The target is a glutaredoxin family protein from Wielerella bovis.

Target sequence: MKKSSIMLFISLAMFACSSEVSYKTEDVQALAQSVKAHEITLYGTADCIYCTQAKQWLNQNQFAFTDCDINNNAQCAAQFKHHQGYGTPLIVIQRHGKQHIMRNGFDSDEFLLALQSGK

Starting nanobody, numbered sequentially along the chain: QVQLQESGGGLVQAGGSLRLSCTYSGQTSSILAIGWFRQAPGKERETVATIRFVFGRTQYADAVKGRFTISRDNAKDTVYLEMNSLKPEDTAVYYCASREVFRRRGGYTNWGQGTQVTVSS

Predicted starting complex, target first:
Amino acid sequence: MKKSSIMLFISLAMFACSSEVSYKTEDVQALAQSVKAHEITLYGTADCIYCTQAKQWLNQNQFAFTDCDINNNAQCAAQFKHHQGYGTPLIVIQRHGKQHIMRNGFDSDEFLLALQSGK
Amino acid sequence: QVQLQESGGGLVQAGGSLRLSCTYSGQTSSILAIGWFRQAPGKERETVATIRFVFGRTQYADAVKGRFTISRDNAKDTVYLEMNSLKPEDTAVYYCASREVFRRRGGYTNWGQGTQVTVSS
């Protein structure tokens, strides 16, 4: 009988997610449900603050993705170089025969627009 | 490189209407958002309205909500600002600008030349 605990949890979540006003939740959730982990690869490092911020956004919006640590995985490092990566995070979106590479860090508008183009 | 061209400015009486056009060309697949901005003499440039190409989401400054509408015609590569119930304080040079994938930081980095809107009492 802890209905009060649910109400407090909802309040904290609303404060944490207040920056999401510019998107309809249904539109983002529909894209997230359609995406497989292998279709999104984030190349990064453990000490990369912008990598952490990108993964937080992806997790908060329930996007599956592959986390590829270029310092601790030789195949990830080779893939990063193959995509001509020169900074982290590098995000590669591969869907429906099309590829989009985000070379300037994570941007949620760019990410979502690339997913729509890849339908 | 995206090219932006504004049109549709002019002189109008208070209470009247104008529609501004922002035609974009060049590497248009790089565009994430188009915004309308305005600058009156002696004032800082301010945001009027923006449209994000993902989902077509719009945002408006409080001063123009309910009077102005931003829209996109993808077939014509044009973003419009429909301005109704115009007031003398809407007098300004209006600029369109684009936010693009080619910048390390976000923000509106590519700008048109501007079009004058003058609202007489």

Every structure and change in binding described here is a computer prediction, not a lab measurement.

## Variant 1: F55N and R57Q

Together, F55N and R57Q in the binder's CDR2 loop are predicted to weaken binding sharply. In the starting design, our first reference, F55 rests against target Y23, D27, L31 and Q116. Binder R57 lies along target residues 22–24 and hydrogen-bonds to the S22 backbone, though it sits near the like-charged K24. The variant cannot be placed reliably, so any relief of repulsion seems outweighed by lost packing.

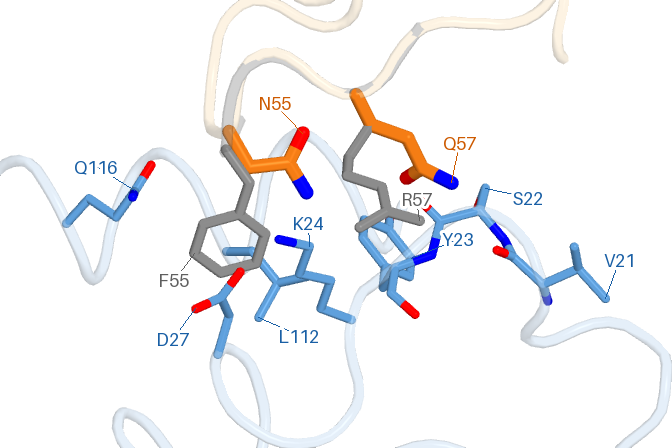
F55N and R57Q overlaid on the reference pose, with old side chains gray, new ones orange and target residues, including Y23, K24 and D27, blue. Throughout, dashed lines are the polar contacts of just the one model drawn; a bond that most other predictions lack is treated as absent in the text.

## Variant 2: F55Q and R104N

With F55Q and R104N, the nanobody underperforms in silico. Binder R104, in CDR3, only grazes target N104 and G105, which makes the lost F55 ring the likelier cause. The new pose is too uncertain to confirm that.

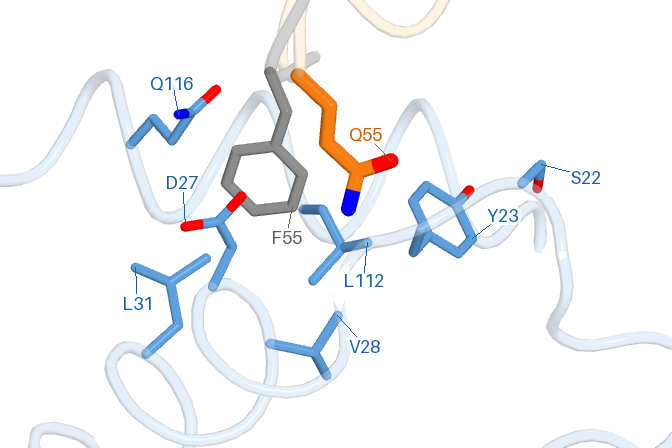
F55Q overlaid on the reference pose, near target Y23, D27 and L31.

## Variant 3: R52Y and F55K

The CDR2 pair R52Y and F55K is computed to be unfavorable. Tyrosine cannot reproduce the salt bridge from binder R52 to target D109, and lysine puts a charge where a ring was packed. Either could explain why no dependable pose emerges.

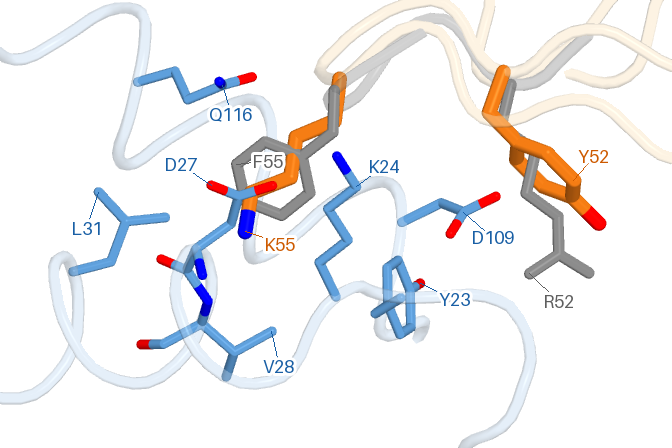
R52Y and F55K overlaid on the reference pose, near target Y23, D27 and D109.

## Variant 4: F102G and R103S

Combining F102G and R103S in CDR3 gives a far better predicted binder, which becomes the reference. Both original residues merely brush target N104. Afterwards G102 still does, while S103 has no lasting contact. These contacts don't explain the gain, though smaller side chains may let the loop settle more comfortably.

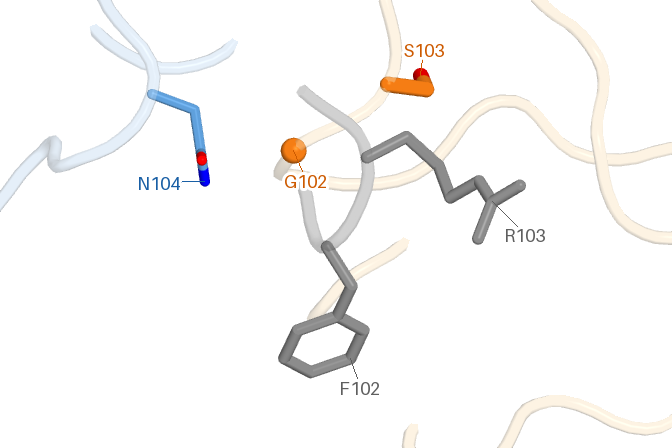
F102G and R103S near target N104, with the old binder overlaid on the new pose.

## Variant 5: V54Y and F55N

V54Y with F55N is predicted to be very harmful. Binder V54, in CDR2, nestles among target Y23, D109, L112 and L113. Tyrosine may be too large for that spot, while asparagine removes hydrophobic surface next door. The variant's placement is uncertain.

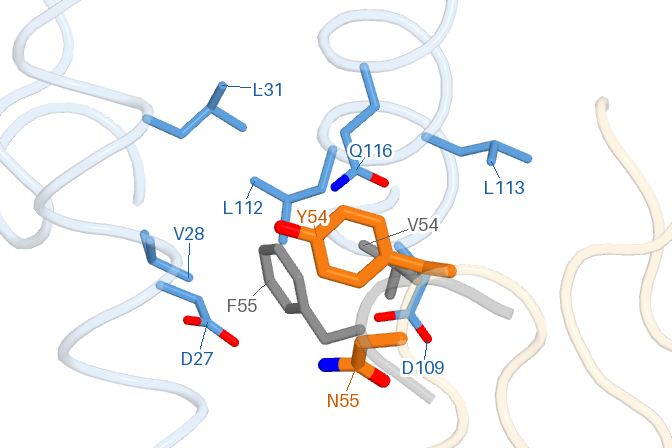
V54Y and F55N with target residues including D27, L31, L112 and L113.

## Variant 6: G102F and T109D

Restoring phenylalanine through G102F, alongside T109D in the same loop, is computed to be strongly unfavorable. Binder position 102 skims target N104 with either residue, and binder position 109 makes no stable contact before or after. The cause may lie in the shape of CDR3.

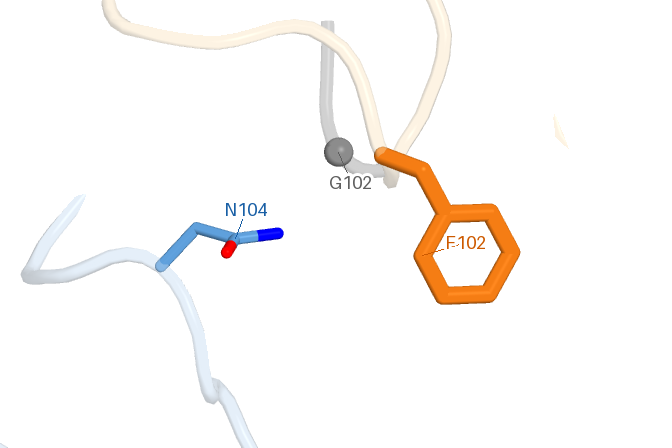
G102F beside target N104.

## Variant 7: I34M and G102F

Paired with I34M in CDR1, G102F again underperforms by a wide margin in silico. Neither residue at binder position 34 engages the target, and F102 still only brushes target N104. Two large losses sharing G102F suggest that glycine matters here, although neither tests it alone.

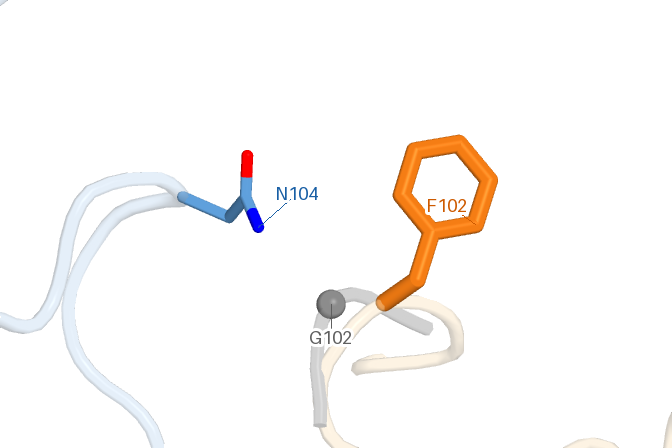
G102F in this variant, with target N104.

## Variant 8: L32I and V54W

L32I and V54W make a much poorer predicted binder. L32, in CDR1, normally leans on D109 and E110 in a target helix. Isoleucine changes its branching, while tryptophan at binder position 54 adds considerable bulk beside the same helix. Crowding is plausible, but there is no trustworthy pose to inspect.

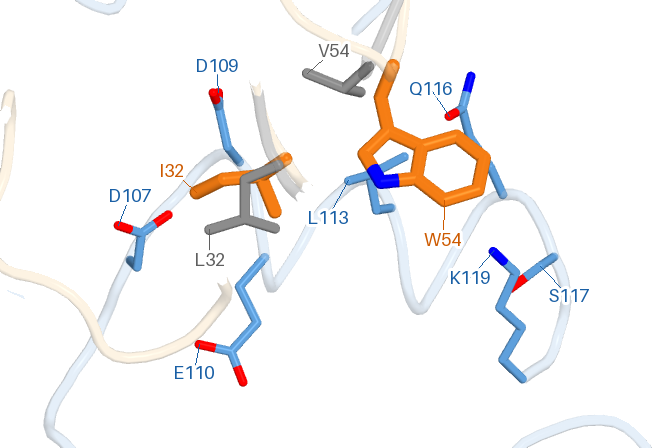
L32I and V54W overlaid on the reference pose, near target D109, E110 and L113.

## Variant 9: R52N and G56D

The CDR2 mutations R52N and G56D are predicted to strengthen binding, and both join the reference. In the outgoing reference, binder R52 hydrogen-bonds to the backbone of target V21. The shorter N52 instead sits against target Y23, while binder position 56 has no persistent contact either way.

The pose also shifts. Binder V54 gains a backbone hydrogen bond to target Q116, while binder L32, V54 and F55 lose their packing with target E110, D109 and Q116, respectively. The benefit may come from this overall reseating.

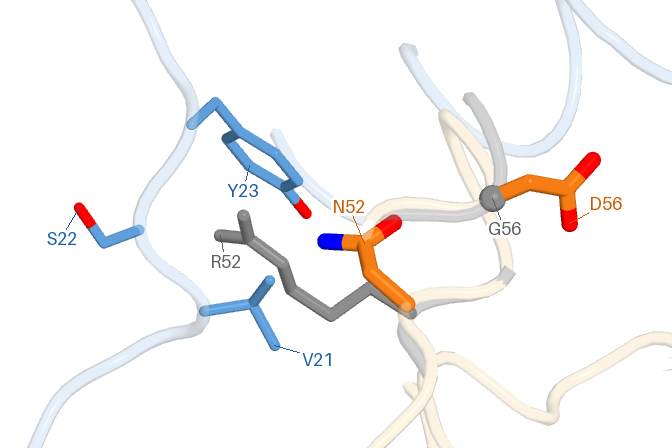
R52N and G56D near target V21, S22 and Y23, with the old binder overlaid on the new pose.

## Variant 10: I31F and F55N

Predicted binding weakens greatly with I31F and F55N. Binder I31, in CDR1, lightly touches target L113, whereas F55 now lies against target Y23, D27, V28 and L31. The variant finds no convincing pose, so a ring added at the edge apparently cannot replace the one removed.

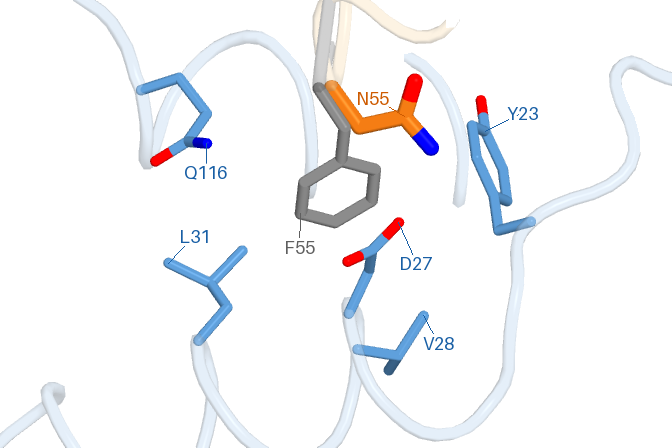
F55N overlaid on the reference pose, near target Y23, V28 and L31.

## Variant 11: L32E and F55Y

L32E plus F55Y is computed to be highly unfavorable. Binder L32 sits against target D109, where a glutamate would probably be repelled. Tyrosine keeps the ring at binder position 55 but adds a hydroxyl beside a partly hydrophobic patch. The pose is unresolved, and the two effects cannot be separated.

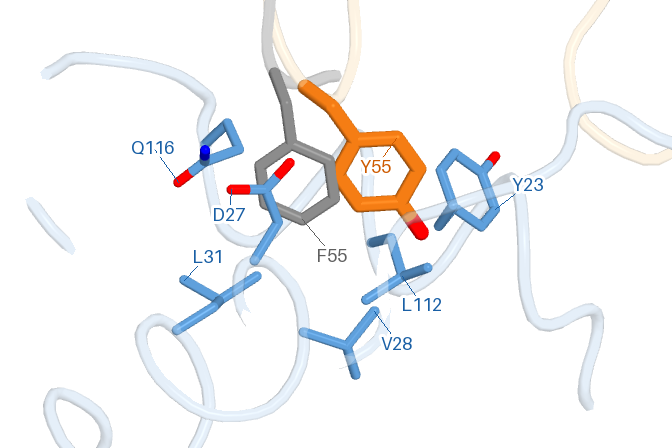
F55Y overlaid on the reference pose, near target Y23, D27 and V28.

## Variant 12: L32Y and R99N

The variant carrying L32Y and R99N falls far behind in silico. In the reference, R99 of CDR3 hydrogen-bonds to the backbone of target S19 and lies against E20 and V21. Asparagine lacks its reach and charge, and tyrosine may crowd the place where L32 meets target D109. No clear binding arrangement results.

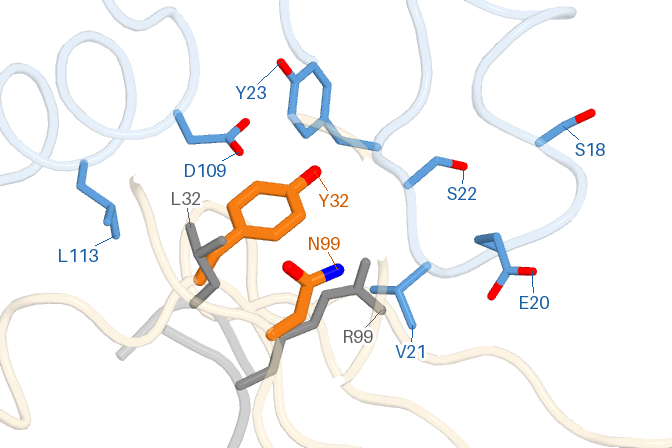
L32Y and R99N with target residues including E20, V21 and D109.

## Variant 13: S29T and N52Y

S29T and N52Y are predicted to be harmful. Position 29 in CDR1 grazes target L113 either way, but Y52 contacts target V21 in place of Y23. As the binder shifts, its F55 gains packing and a backbone hydrogen bond with target Q116, and its R57 meets target V21. Those gains seem not to repay the loss of V54's backbone hydrogen bond to target Q116 and R57's salt bridge to target D27.

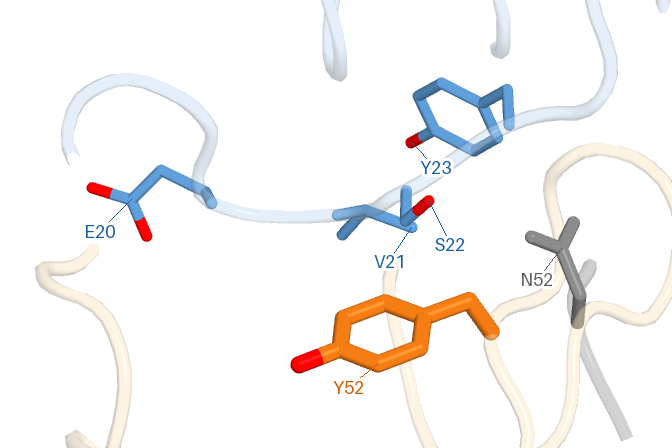
N52Y beside target E20, V21, S22 and Y23.

## Variant 14: V54D and G106V

V54D with G106V is expected to weaken binding severely. Aspartate brings a charge to where V54 meets target Y23, L112 and L113, which is probably costly. In CDR3, G106 just reaches target S19, and valine could restrict the loop. The variant has no reliable placement.

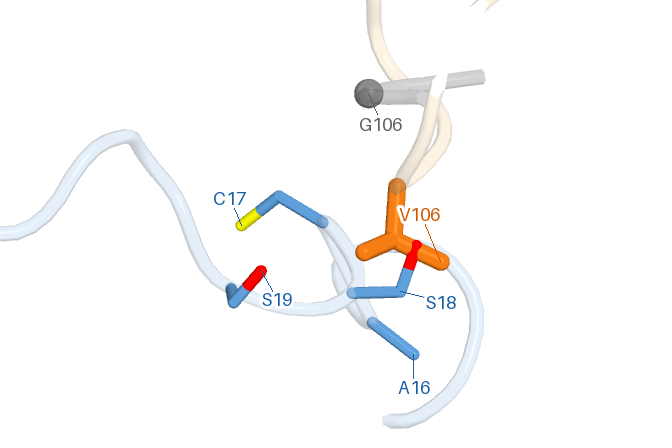
G106V overlaid on the reference pose, near target A16, C17, S18 and S19.

## Variant 15: L32N and F55H

A far poorer predicted binder results from L32N and F55H. Both make hydrophobic contact residues more polar, the first facing target D109 and the second the patch around target Y23 and V28. Weaker packing is a reasonable guess, since the new contacts cannot be determined.

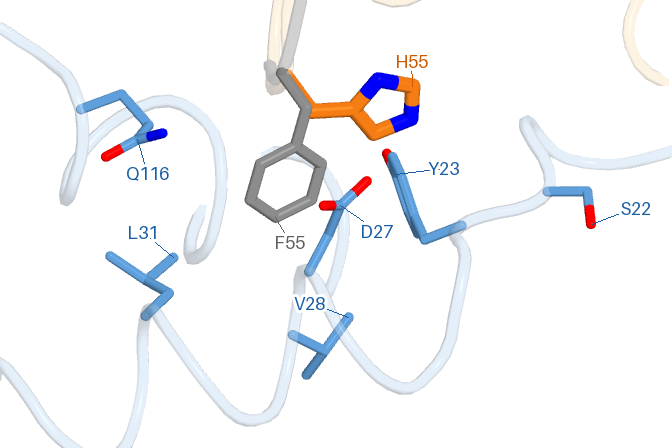
F55H overlaid on the reference pose, near target Y23, V28 and L31.

## Variant 16: V54P and E100L

With V54P and E100L, the nanobody outperforms the reference in silico and replaces it. P54 keeps valine's contacts with target Y23, L112 and L113 and adds D109, but loses the backbone hydrogen bond to Q116. Position 100 in CDR3 has no consistent contact before or after.

In the shifted pose, binder L32 regains target E110, and binder N52 packs against target V21 and hydrogen-bonds to D109. Binder R57 loses its salt bridge to target D27. Compact, rigid proline may steady CDR2, but E100L could contribute indirectly too.

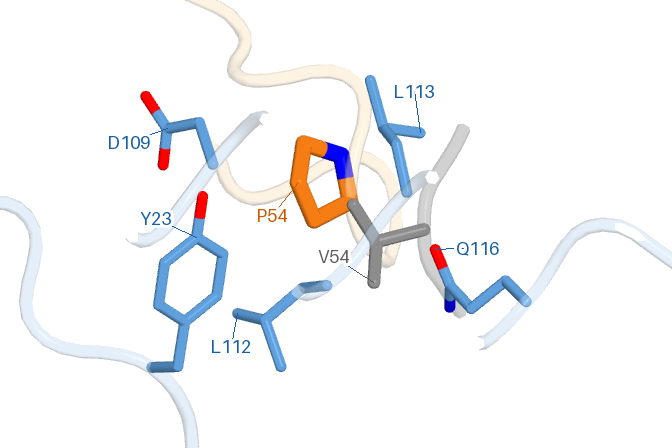
V54P among target Y23, D109, L112, L113 and Q116.

## Variant 17: I31Q and P54L

I31Q and P54L are predicted to be very harmful. The binder adopts a different pose, in which Q31 loses isoleucine's light touch on target L113 and L54 keeps none of proline's contacts. Leucine is hydrophobic too, so size or backbone shape may also matter here.

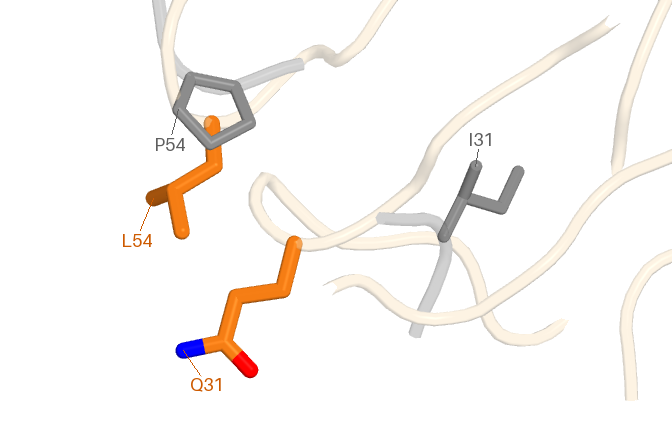
I31Q and P54L, with the old binder overlaid on the new pose and no target residue close enough to draw.

## What this target wants

The best design is variant 16, a far better predicted binder than the start, with a confidently modelled interface. It carries R52N, V54P, G56D, E100L, F102G and R103S.

Final sequence: QVQLQESGGGLVQAGGSLRLSCTYSGQTSSILAIGWFRQAPGKERETVATINFPFDRTQYADAVKGRFTISRDNAKDTVYLEMNSLKPEDTAVYYCASRLVGSRRGGYTNWGQGTQVTVSS

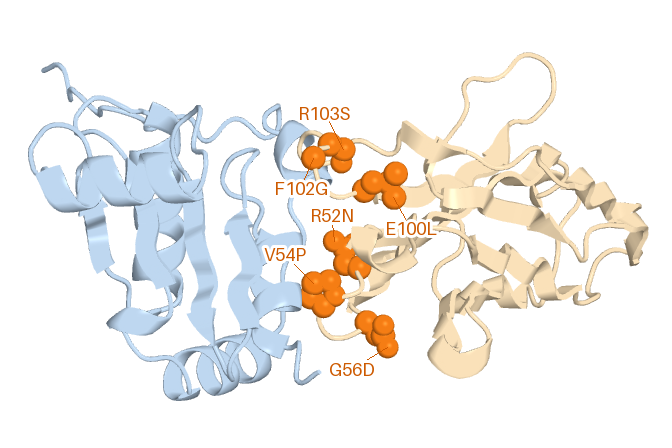
The final complex, with the target pale blue, the binder pale orange and side chains that differ from the start as orange spheres.

The predictions favor a hydrophobic CDR2 tip. Binder F53 lies on target L113, P54 fits among target Y23, D109, L112 and L113, and F55 covers target Y23, D27, V28 and L112. Position 54 does best with compact, nonpolar proline or valine, and every variant that replaces F55 underperforms.

Around that core, the predictions favor leucine at binder position 32, against target D109 and E110, and a small polar asparagine at 52, hydrogen-bonded to D109. Binder R57 holds the backbone of target S22, and binder V101 rests on target E110. Two CDR3 arginines answer the target's acidic residues with salt bridges, R99 to D107 and D109 and R105 to E20. Small residues are preferred at binder positions 102 and 103.

The changes to avoid in the binder appear to be bulk or charge at 54, polar replacements at 32 or 55, tyrosine at 52 and phenylalanine at 102. Because all the mutations come in pairs, each of these single-position preferences remains an inference.